# A nanobody against ribosomal protein uL30

A methionine on one of the target's helices marks this site, with two binder leucines resting against it. Nearby, an exposed target strand forms backbone hydrogen bonds with the binder's CDR3 loop. The target is large ribosomal subunit protein uL30 from Chloroflexota, and the binder is a nanobody (VHH).

Target sequence: MPGSLRVTQTKSTISQIARNRATVRALGLHRIGHTVEVPDNPATRGMVRQVRFLVSVEEVPETNGRTAPKETGRSAPEEKA

Starting binder: QVQLVETGGGLVQPGGSLRLSCTASGFSLSDYLMNWVRQAPGKGLEWLSGILGITDITYYADSVKGRFTISRDNAKNTLYLQMNSLQPDDTAVYFCAKMVAGIISDPSSRPSPIWGQGTQVTVSS

In silico complex, binder last:
Amino acid sequence: MPGSLRVTQTKSTISQIARNRATVRALGLHRIGHTVEVPDNPATRGMVRQVRFLVSVEEVPETNGRTAPKETGRSAPEEKA
Amino acid sequence: QVQLVETGGGLVQPGGSLRLSCTASGFSLSDYLMNWVRQAPGKGLEWLSGILGITDITYYADSVKGRFTISRDNAKNTLYLQMNSLQPDDTAVYFCAKMVAGIISDPSSRPSPIWGQGTQVTVSS
């Protein structure tokens, strides 16, 4: 499976401009404490960088061609967007 | 019922241009990161471009930057990819895709990835 980003919302979006609130929502984050996993690509890195003060980020490296529609507990299976 | 339908593919000569369209139903493009990806014969999926709906911030892979332009029309709920300066290695099936994020703290809420059936682009002299 190609690499991914784990993103956790650490701050409220209440005082943020609309652009930043929209980006947090587009990442799939809806409240402080939510953690999501998104594909690692220039678009998702740009989104995370835009809201870097509101989130923490963990890079999950590519794991050796792990392919299976892995499931469970995490992540979109392979759909790279 | 969520659906994506890609159109606009075809056969072009090297150096040519095409515009691909992707019409979404069942959701609003403006709420999501929408992407174009492609799959060349015998190859894996390659991410090409993305647009963040509400902000219109656009992103491109280095392999297509300067040649391809992503855009959308919210009134038609349609995503576009304008492809210029096409070369034989651009030959592939092109898909539009909605980004899907997995919520780790609630695994039961993981949505499936969404993309269309694709549209063939062939660049050949």
């Amino acid at each position: 499976m190609p690499g991914s980003l784990r993103v956790t919302q650490t701050k409220s979006t209440i005082s943020q401009i609309a652009r930043n609130r929209a980006t947090v929502r587009a990442l799939g984050l809806h409240r402080i404490g939510h953690t999501v996993e998104v594909p690692d690509n220039p678009a998702t890195r740009g989104m995370v960088r835009q809201v870097r003060f509101l989130v923490s980020v963990e890079e999950v490296p590519e794991t050796n061609g792990r392919t299976a529609p892995k499931e469970t507990g995490r992540s979109a299976p392979e759909e790279k967007a | 019922q969520v659906q994506l339908v890609e159109t606009g593919g075809g056969l072009v000569q090297p150096g040519g241009s095409l515009r691909l369209s992707c019409t979404a139903s069942g959701f609003s493009l403006s709420d999501y990161l929408m992407n174009w990806v492609r799959q060349a014969p015998g190859k894996g999926l390659e991410w090409l471009s993305g647009i963040l709906g509400i902000t219109d911030i656009t992103y491109y892979a280095d392999s297509v930057k300067g040649r391809f332009t992503i855009s959308r029309d919210n009134a038609k709920n349609t995503l576009y990819l304008q492809m210029n300066s096409l070369q034989p290695d651009d030959t592939a099936v092109y898909f539009c895709a909605k980004m899907v994020a997995g919520i780790i703290s609630d695994p039961s809420s993981r949505p499936s990835p969404i993309w269309g059936q694709g549209t063939q682009v062939t660049v050949s002299s």

All structures and binding effects here are computed rather than measured, and may be mistaken. Numbering is sequential along each chain and follows no antibody scheme. Each design modifies the running best, which is initially the starting binder.

## CDR3 and CDR1

In terms of binding the target, combining A97Y, R110Y and P113R is predicted to leave the binder about level with the running best. Binder Tyr97 only grazes target Asn41, and positions 110 and 113 still lack a steady partner. The pose shifts, but the new side chains apparently add little and are not kept.

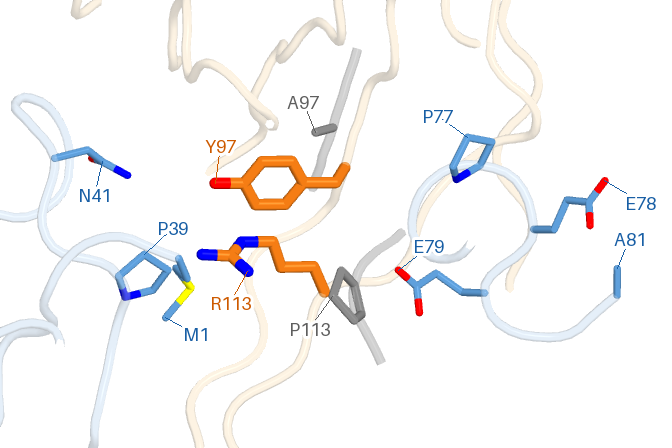
P113R and A97Y are shown with target Pro39 and Asn41, with old side chains gray, new ones orange and target residues blue. These views use one predicted model apiece and draw its polar contacts as dashes; some don't hold up in repeat predictions, and the text doesn't count them.

Once L33M and A97I are made, the modelled interaction is severely undermined. Binder Leu33 normally lies against target Ala43 and Met47, while Ala97 has no lasting contact. The variant cannot be placed reliably. A flexible methionine may fit this helical patch less well than a branched leucine, although neither replacement is isolated.

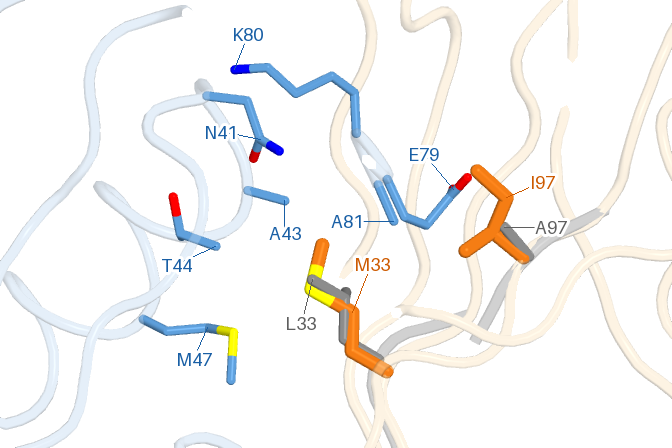
L33M and A97I are overlaid on the earlier pose with target Asn41, Ala43 and Met47.

The short version for N35I with I104H: likely much worse binding. Binder Ile104 lies across target Arg6 and Thr35 to Glu37, with a backbone hydrogen bond to Thr35, whereas binder Asn35 has no steady target partner. No dependable pose emerges for the variant, so a disturbed strand contact cannot be told apart from a change within the nanobody.

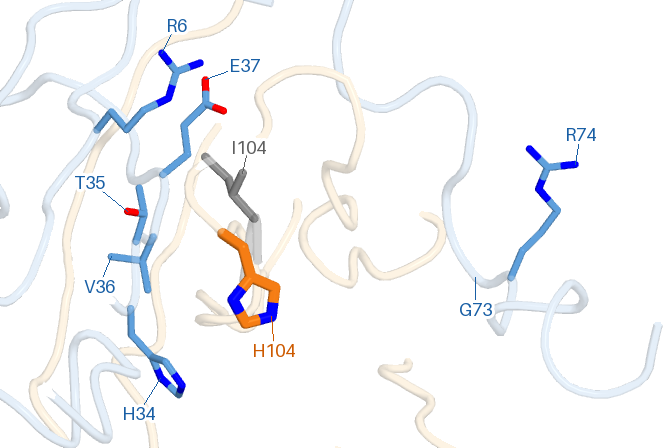
I104H is shown with target Arg6, Thr35, Val36 and Glu37.

The G102R, I103S and P113Y variant is expected to be better able to bind the target. Where binder Pro113 has no steady contact, Tyr113 rests on target Pro39 and hydrogen-bonds to Asn41. Aromatic rings pack well against proline, making this a plausible source of the gain. Binder Arg102 keeps the backbone bond to target Glu37, position 103 stays peripheral, and binder Ala101 meets target Val36 in the shifted pose. All three replacements carry forward.

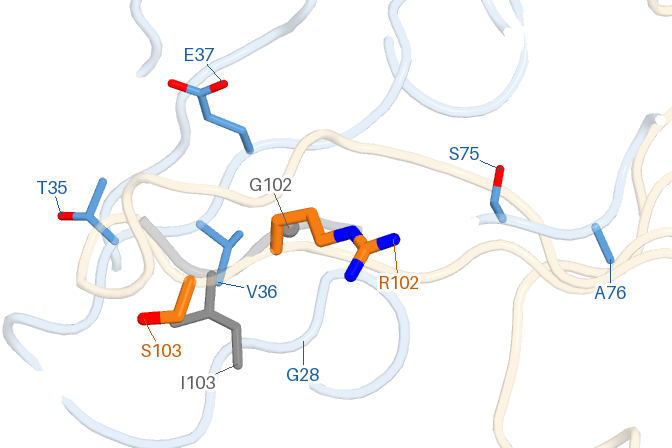
G102R and I103S are shown with target Thr35, Val36 and Glu37.

Following A101L, R102P and Y113A, the complex shows greatly impaired predicted binding. These positions normally engage target Val36, Glu37, Pro39 and Asn41, and the variant has no trustworthy pose. Proline lacks the amide hydrogen used in strand pairing, and alanine lacks tyrosine's ring and hydroxyl, so either could contribute.

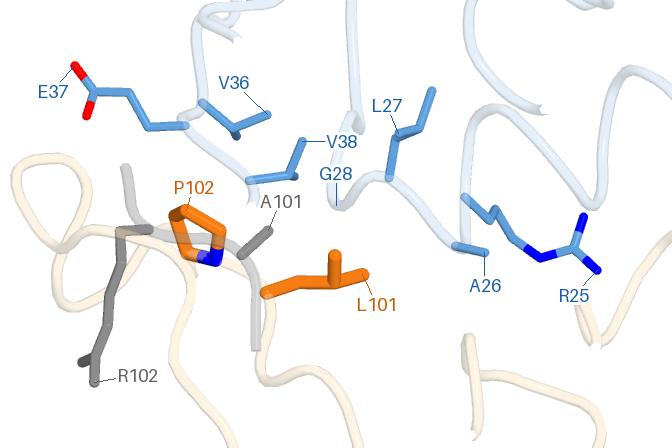
A101L and R102P are overlaid on the earlier pose with target Leu27, Val36 and Glu37.

## CDR2 and the target helices

In terms of binding the target, L33M, Y59I and R110V together are predicted to make the binder far inferior to the running best. Binder Leu33 and Tyr59 share one target helix, with the tyrosine covering its Pro42, Ala43 and Gly46; binder Arg110 has no regular partner. Changing both helix contacts may be why the variant cannot be positioned with confidence.

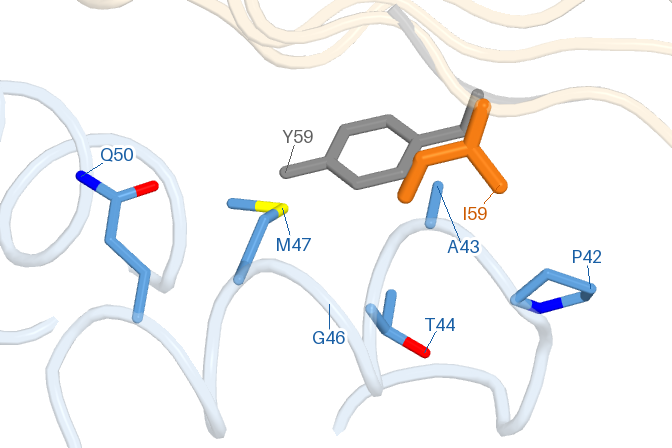
Y59I is overlaid on the earlier pose with target Pro42, Ala43 and Gly46.

Once I54T, Y59F and I104L are made, the computed interaction is undermined. Binder Phe59 covers target Ala43, Gly46 and Met47, leaving Pro42. Binder Leu104 retains the backbone bond to target Thr35 and adds contact with Glu37, while position 54 still only brushes target Ala22. These modest changes do not explain the loss.

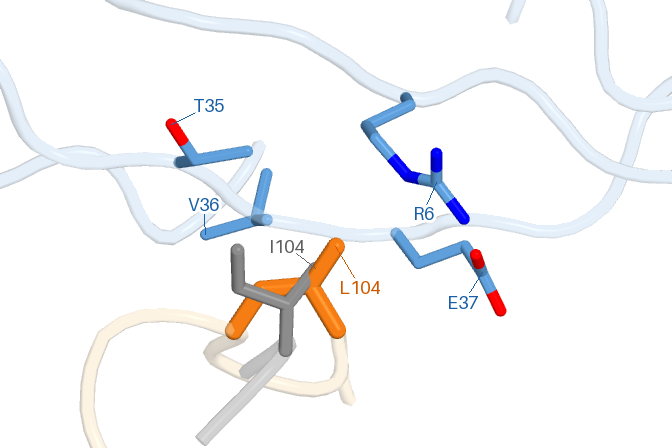
I104L is shown with target Arg6, Thr35 and Glu37.

The short version for I54G with A101P: likely better binding. Binder Pro101 reaches target Leu27, Gly28 and Val38, where alanine meets Val36. Its compact ring may fill the space between helix and strand while stiffening CDR3. Binder Gly54 gives up only a faint contact with target Ala22. Both replacements carry forward, although binder Arg102 now sits near the like charge of target Arg6.

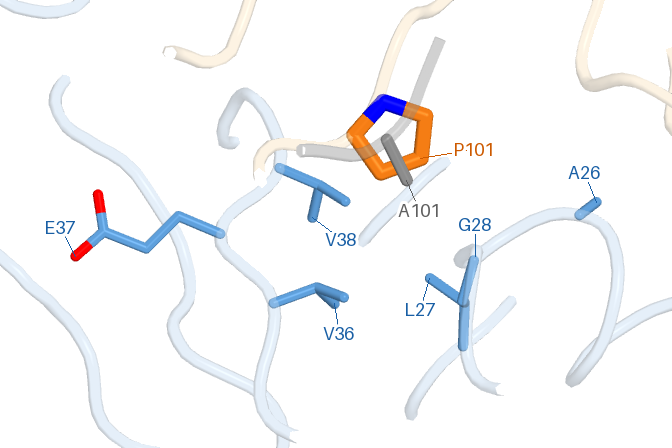
A101P is shown with target Leu27, Gly28 and Val38.

The D31S, G53I and Y59I variant is expected to be far less able to bind the target. Binder Ile59 touches target Pro42 and Ala43 but loses Gly46 and Met47, suggesting that a flat ring covers the helix at its glycine better than a branched chain does. Binder position 31 still skims target Ala26, and position 53 loses its slight contact with target Ala22.

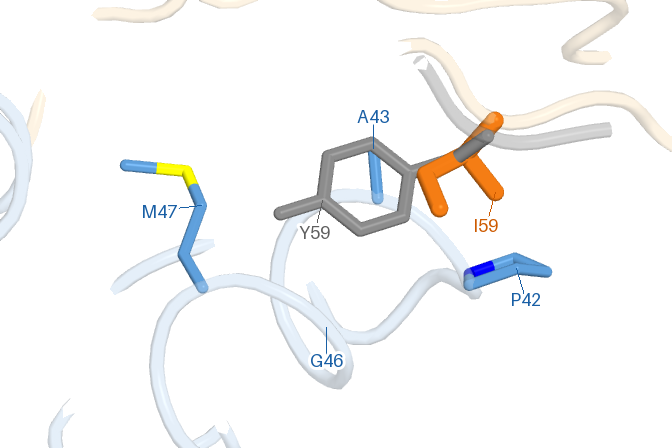
Y59I is shown with target Pro42, Ala43, Gly46 and Met47.

## The target strand and its flanks

Following P101V and P111W, the complex shows impaired binding in the prediction. Binder Val101 exchanges target Gly28 for Val36, and binder Trp111 keeps the contacts with target Glu37 to Pro39 while adding Pro69. As the pose shifts, binder Arg102 moves clear of target Arg6 but loses a salt bridge to Glu37. The extra bulk may displace the loop.

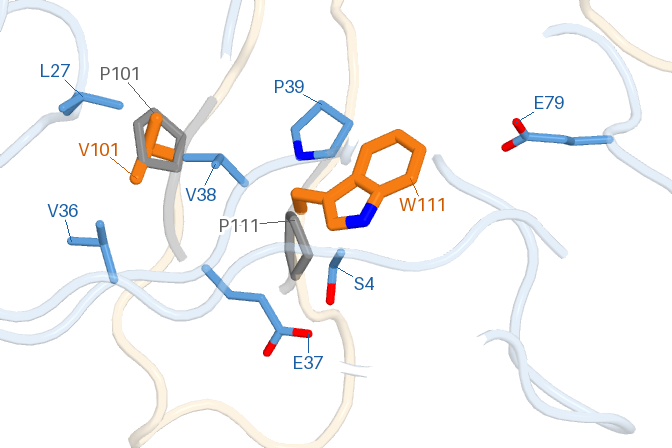
P111W and P101V are shown with target Leu27, Glu37, Val38 and Pro39.

In terms of predicted binding, R102Q, Y113V and I114L make the binder inferior to the running best. Binder Gln102 keeps the backbone bond to target Glu37 but, being neutral, cannot form the salt bridge. Binder Val113 leaves target Pro39 and Asn41 for glancing contacts with the target's tail. Binder Pro111 also loses its packing, and position 114 remains uninvolved. The missing charge and ring probably outweigh a new hydrogen bond from binder Ser105 to the backbone of target Thr35.

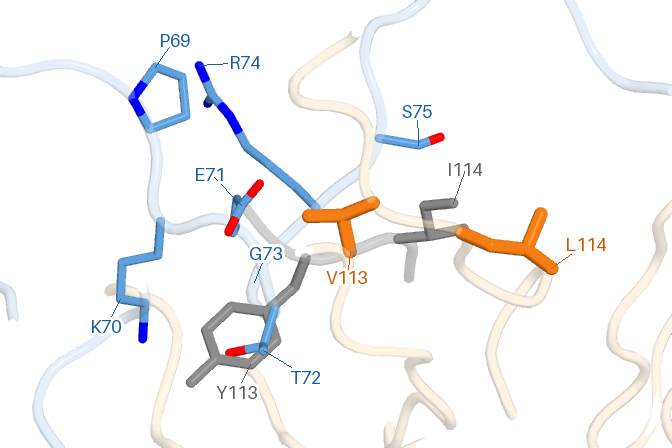
Y113V and I114L are shown with the target stretch from Pro69 to Ser75.

Once L52I, P107D and Y113F are made, the modelled interaction is roughly preserved. Binder Phe113 stays on target Pro39 without the Asn41 hydrogen bond, which suggests that the ring matters more than the hydroxyl. Binder Ile52 keeps target Thr23 and Met47 and adds Ala22, while binder Thr55 loses target Arg19. Position 107 makes no steady contact either way. The running best stays as it is.

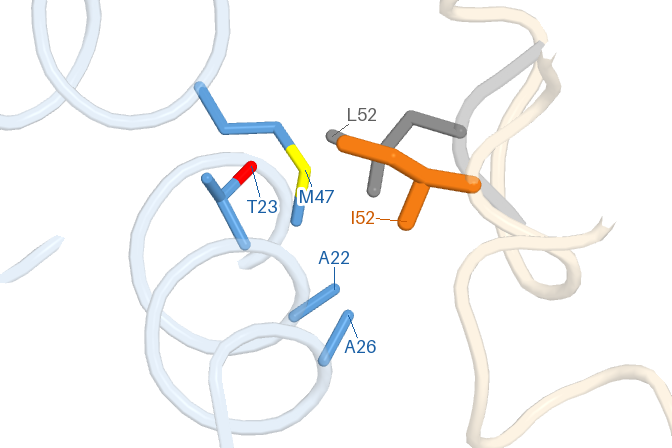
L52I is shown with target Ala22, Thr23 and Met47.

The short version for P101H, R110W and P111R: likely much worse binding. Binder Arg111 loses proline's packing along target Glu37 to Pro39, and binder His101 trades target Val38 for Val36. Binder Trp110 removes a positive charge near target Lys70 but only brushes Pro69. Larger polar side chains may be a poor match for the nonpolar surface around target Val38.

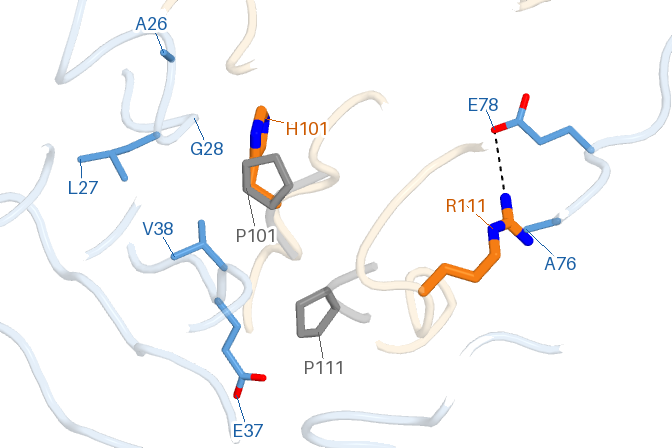
P101H and P111R are shown with target Leu27, Gly28, Glu37 and Val38.

## Across the helix and strand faces

The Y59M and I104L variant is predicted to be far less able to bind the target. Binder Tyr59 normally covers the target helix at Gly46, and binder Ile104 lies on target Arg6, Thr35 and Glu37; the variant yields no reliable pose. I104L also appears in the milder loss with Phe59, so suspicion falls on the missing ring, though those designs differ elsewhere too.

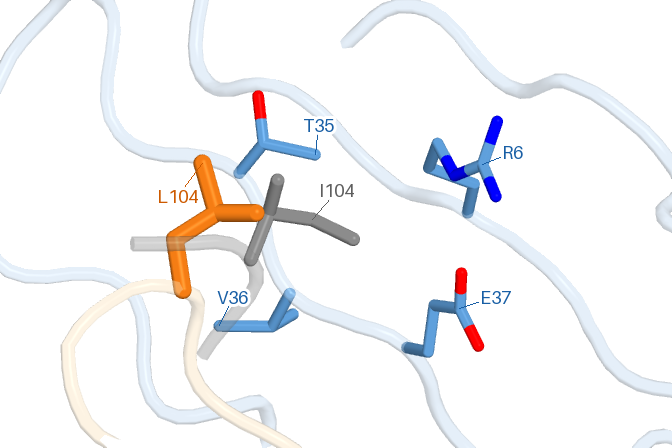
I104L is shown beside target Arg6, Thr35, Val36 and Glu37.

Following P101N and Y113H, the complex shows impaired computed binding. Binder Asn101 hydrogen-bonds to the backbone of target Leu27 but loses Gly28, and binder His113 leaves target Pro39 and Asn41. Binder Tyr59, Met99 and Pro111 each lose some packing as well. New hydrogen bonds, including one from binder Ser105 to target Thr35, seem not to compensate.

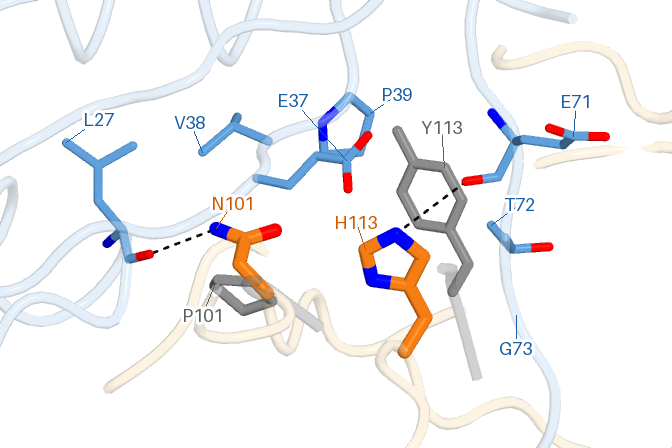
P101N and Y113H are shown with target Leu27, Val38 and Pro39.

In terms of binding the target, L33S with R102Y is expected to make the binder far inferior to the running best. No credible pose is available to inspect. Serine is probably too small and polar to replace leucine against target Ala43 and Met47, and tyrosine lacks the charge that pairs with target Glu37.

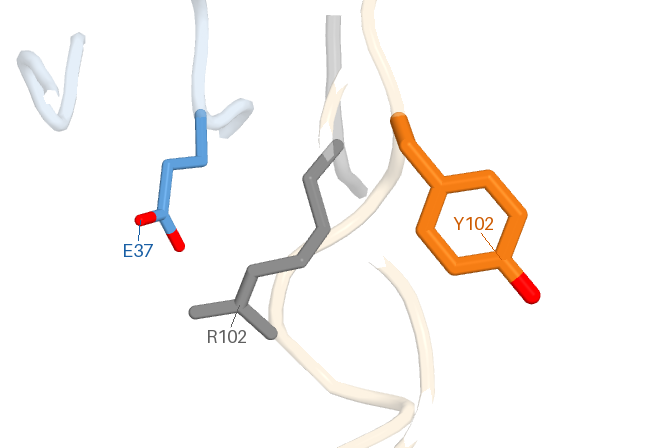
R102Y is shown with target Glu37.

Once L52I, I104T and S112L are made, the predicted interaction is strengthened. Binder Leu112 settles against target Val38 and Pro39, where serine has no steady contact. Binder Thr104 gives up target Arg6 and Glu37 but keeps its packing and backbone bond with Thr35, and binder Ile52 retains target Thr23 and Met47. In the shifted pose, binder Arg102 is clear of target Arg6, while binder Thr55 and Pro111 lose target Arg19 and Glu37, respectively. Added nonpolar packing and reduced repulsion may both help. All three replacements are kept.

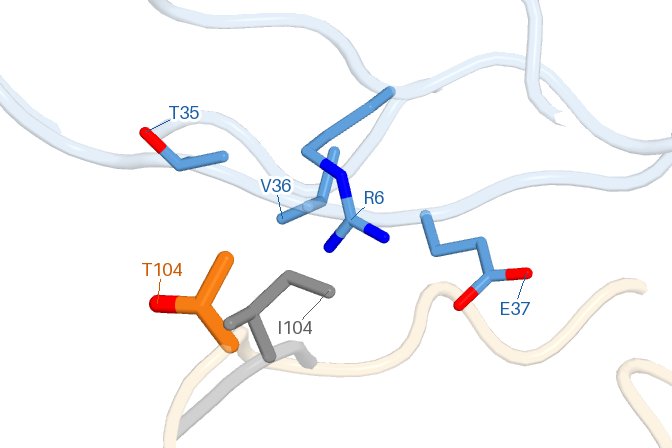
I104T is shown with target Arg6, Thr35 and Glu37.

## The whole interface

The best design overall carries L52I, I54G, A101P, G102R, I103S, I104T, S112L and P113Y. It ranks far above the start in predicted binding, and its interface is modelled with confidence.

Final binder: QVQLVETGGGLVQPGGSLRLSCTASGFSLSDYLMNWVRQAPGKGLEWLSGIIGGTDITYYADSVKGRFTISRDNAKNTLYLQMNSLQPDDTAVYFCAKMVPRSTSDPSSRPLYIWGQGTQVTVSS

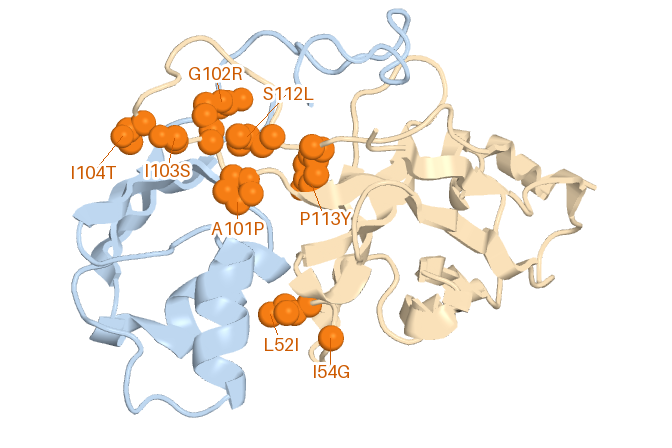
The final complex is shown with the target pale blue, the binder pale orange and side chains that differ from the start as orange spheres.

On the helical face, the predictions favor branched nonpolar side chains around target Met47: leucine at binder position 33, and leucine or isoleucine at 52. They also favor tyrosine at 59, lying over target Gly46. Binder Trp47, Ile57, Met99 and Trp115 supply further packing, but no design varies them.

Along the strand, they favor backbone pairing of binder positions 102 and 104 with target Glu37 and Thr35, with arginine at 102 for the salt bridge and threonine sufficient at 104. Around target Val38 and Pro39, the preferred binder residues are compact prolines at 101 and 111, leucine at 112, and tyrosine or phenylalanine at 113.

The changes to avoid are methionine or serine at binder position 33, a nonaromatic residue at 59, bulkier residues at 101 or 111, proline at 102, and alanine, valine or histidine at 113. Every design combines replacements, so each of these preferences remains an inference.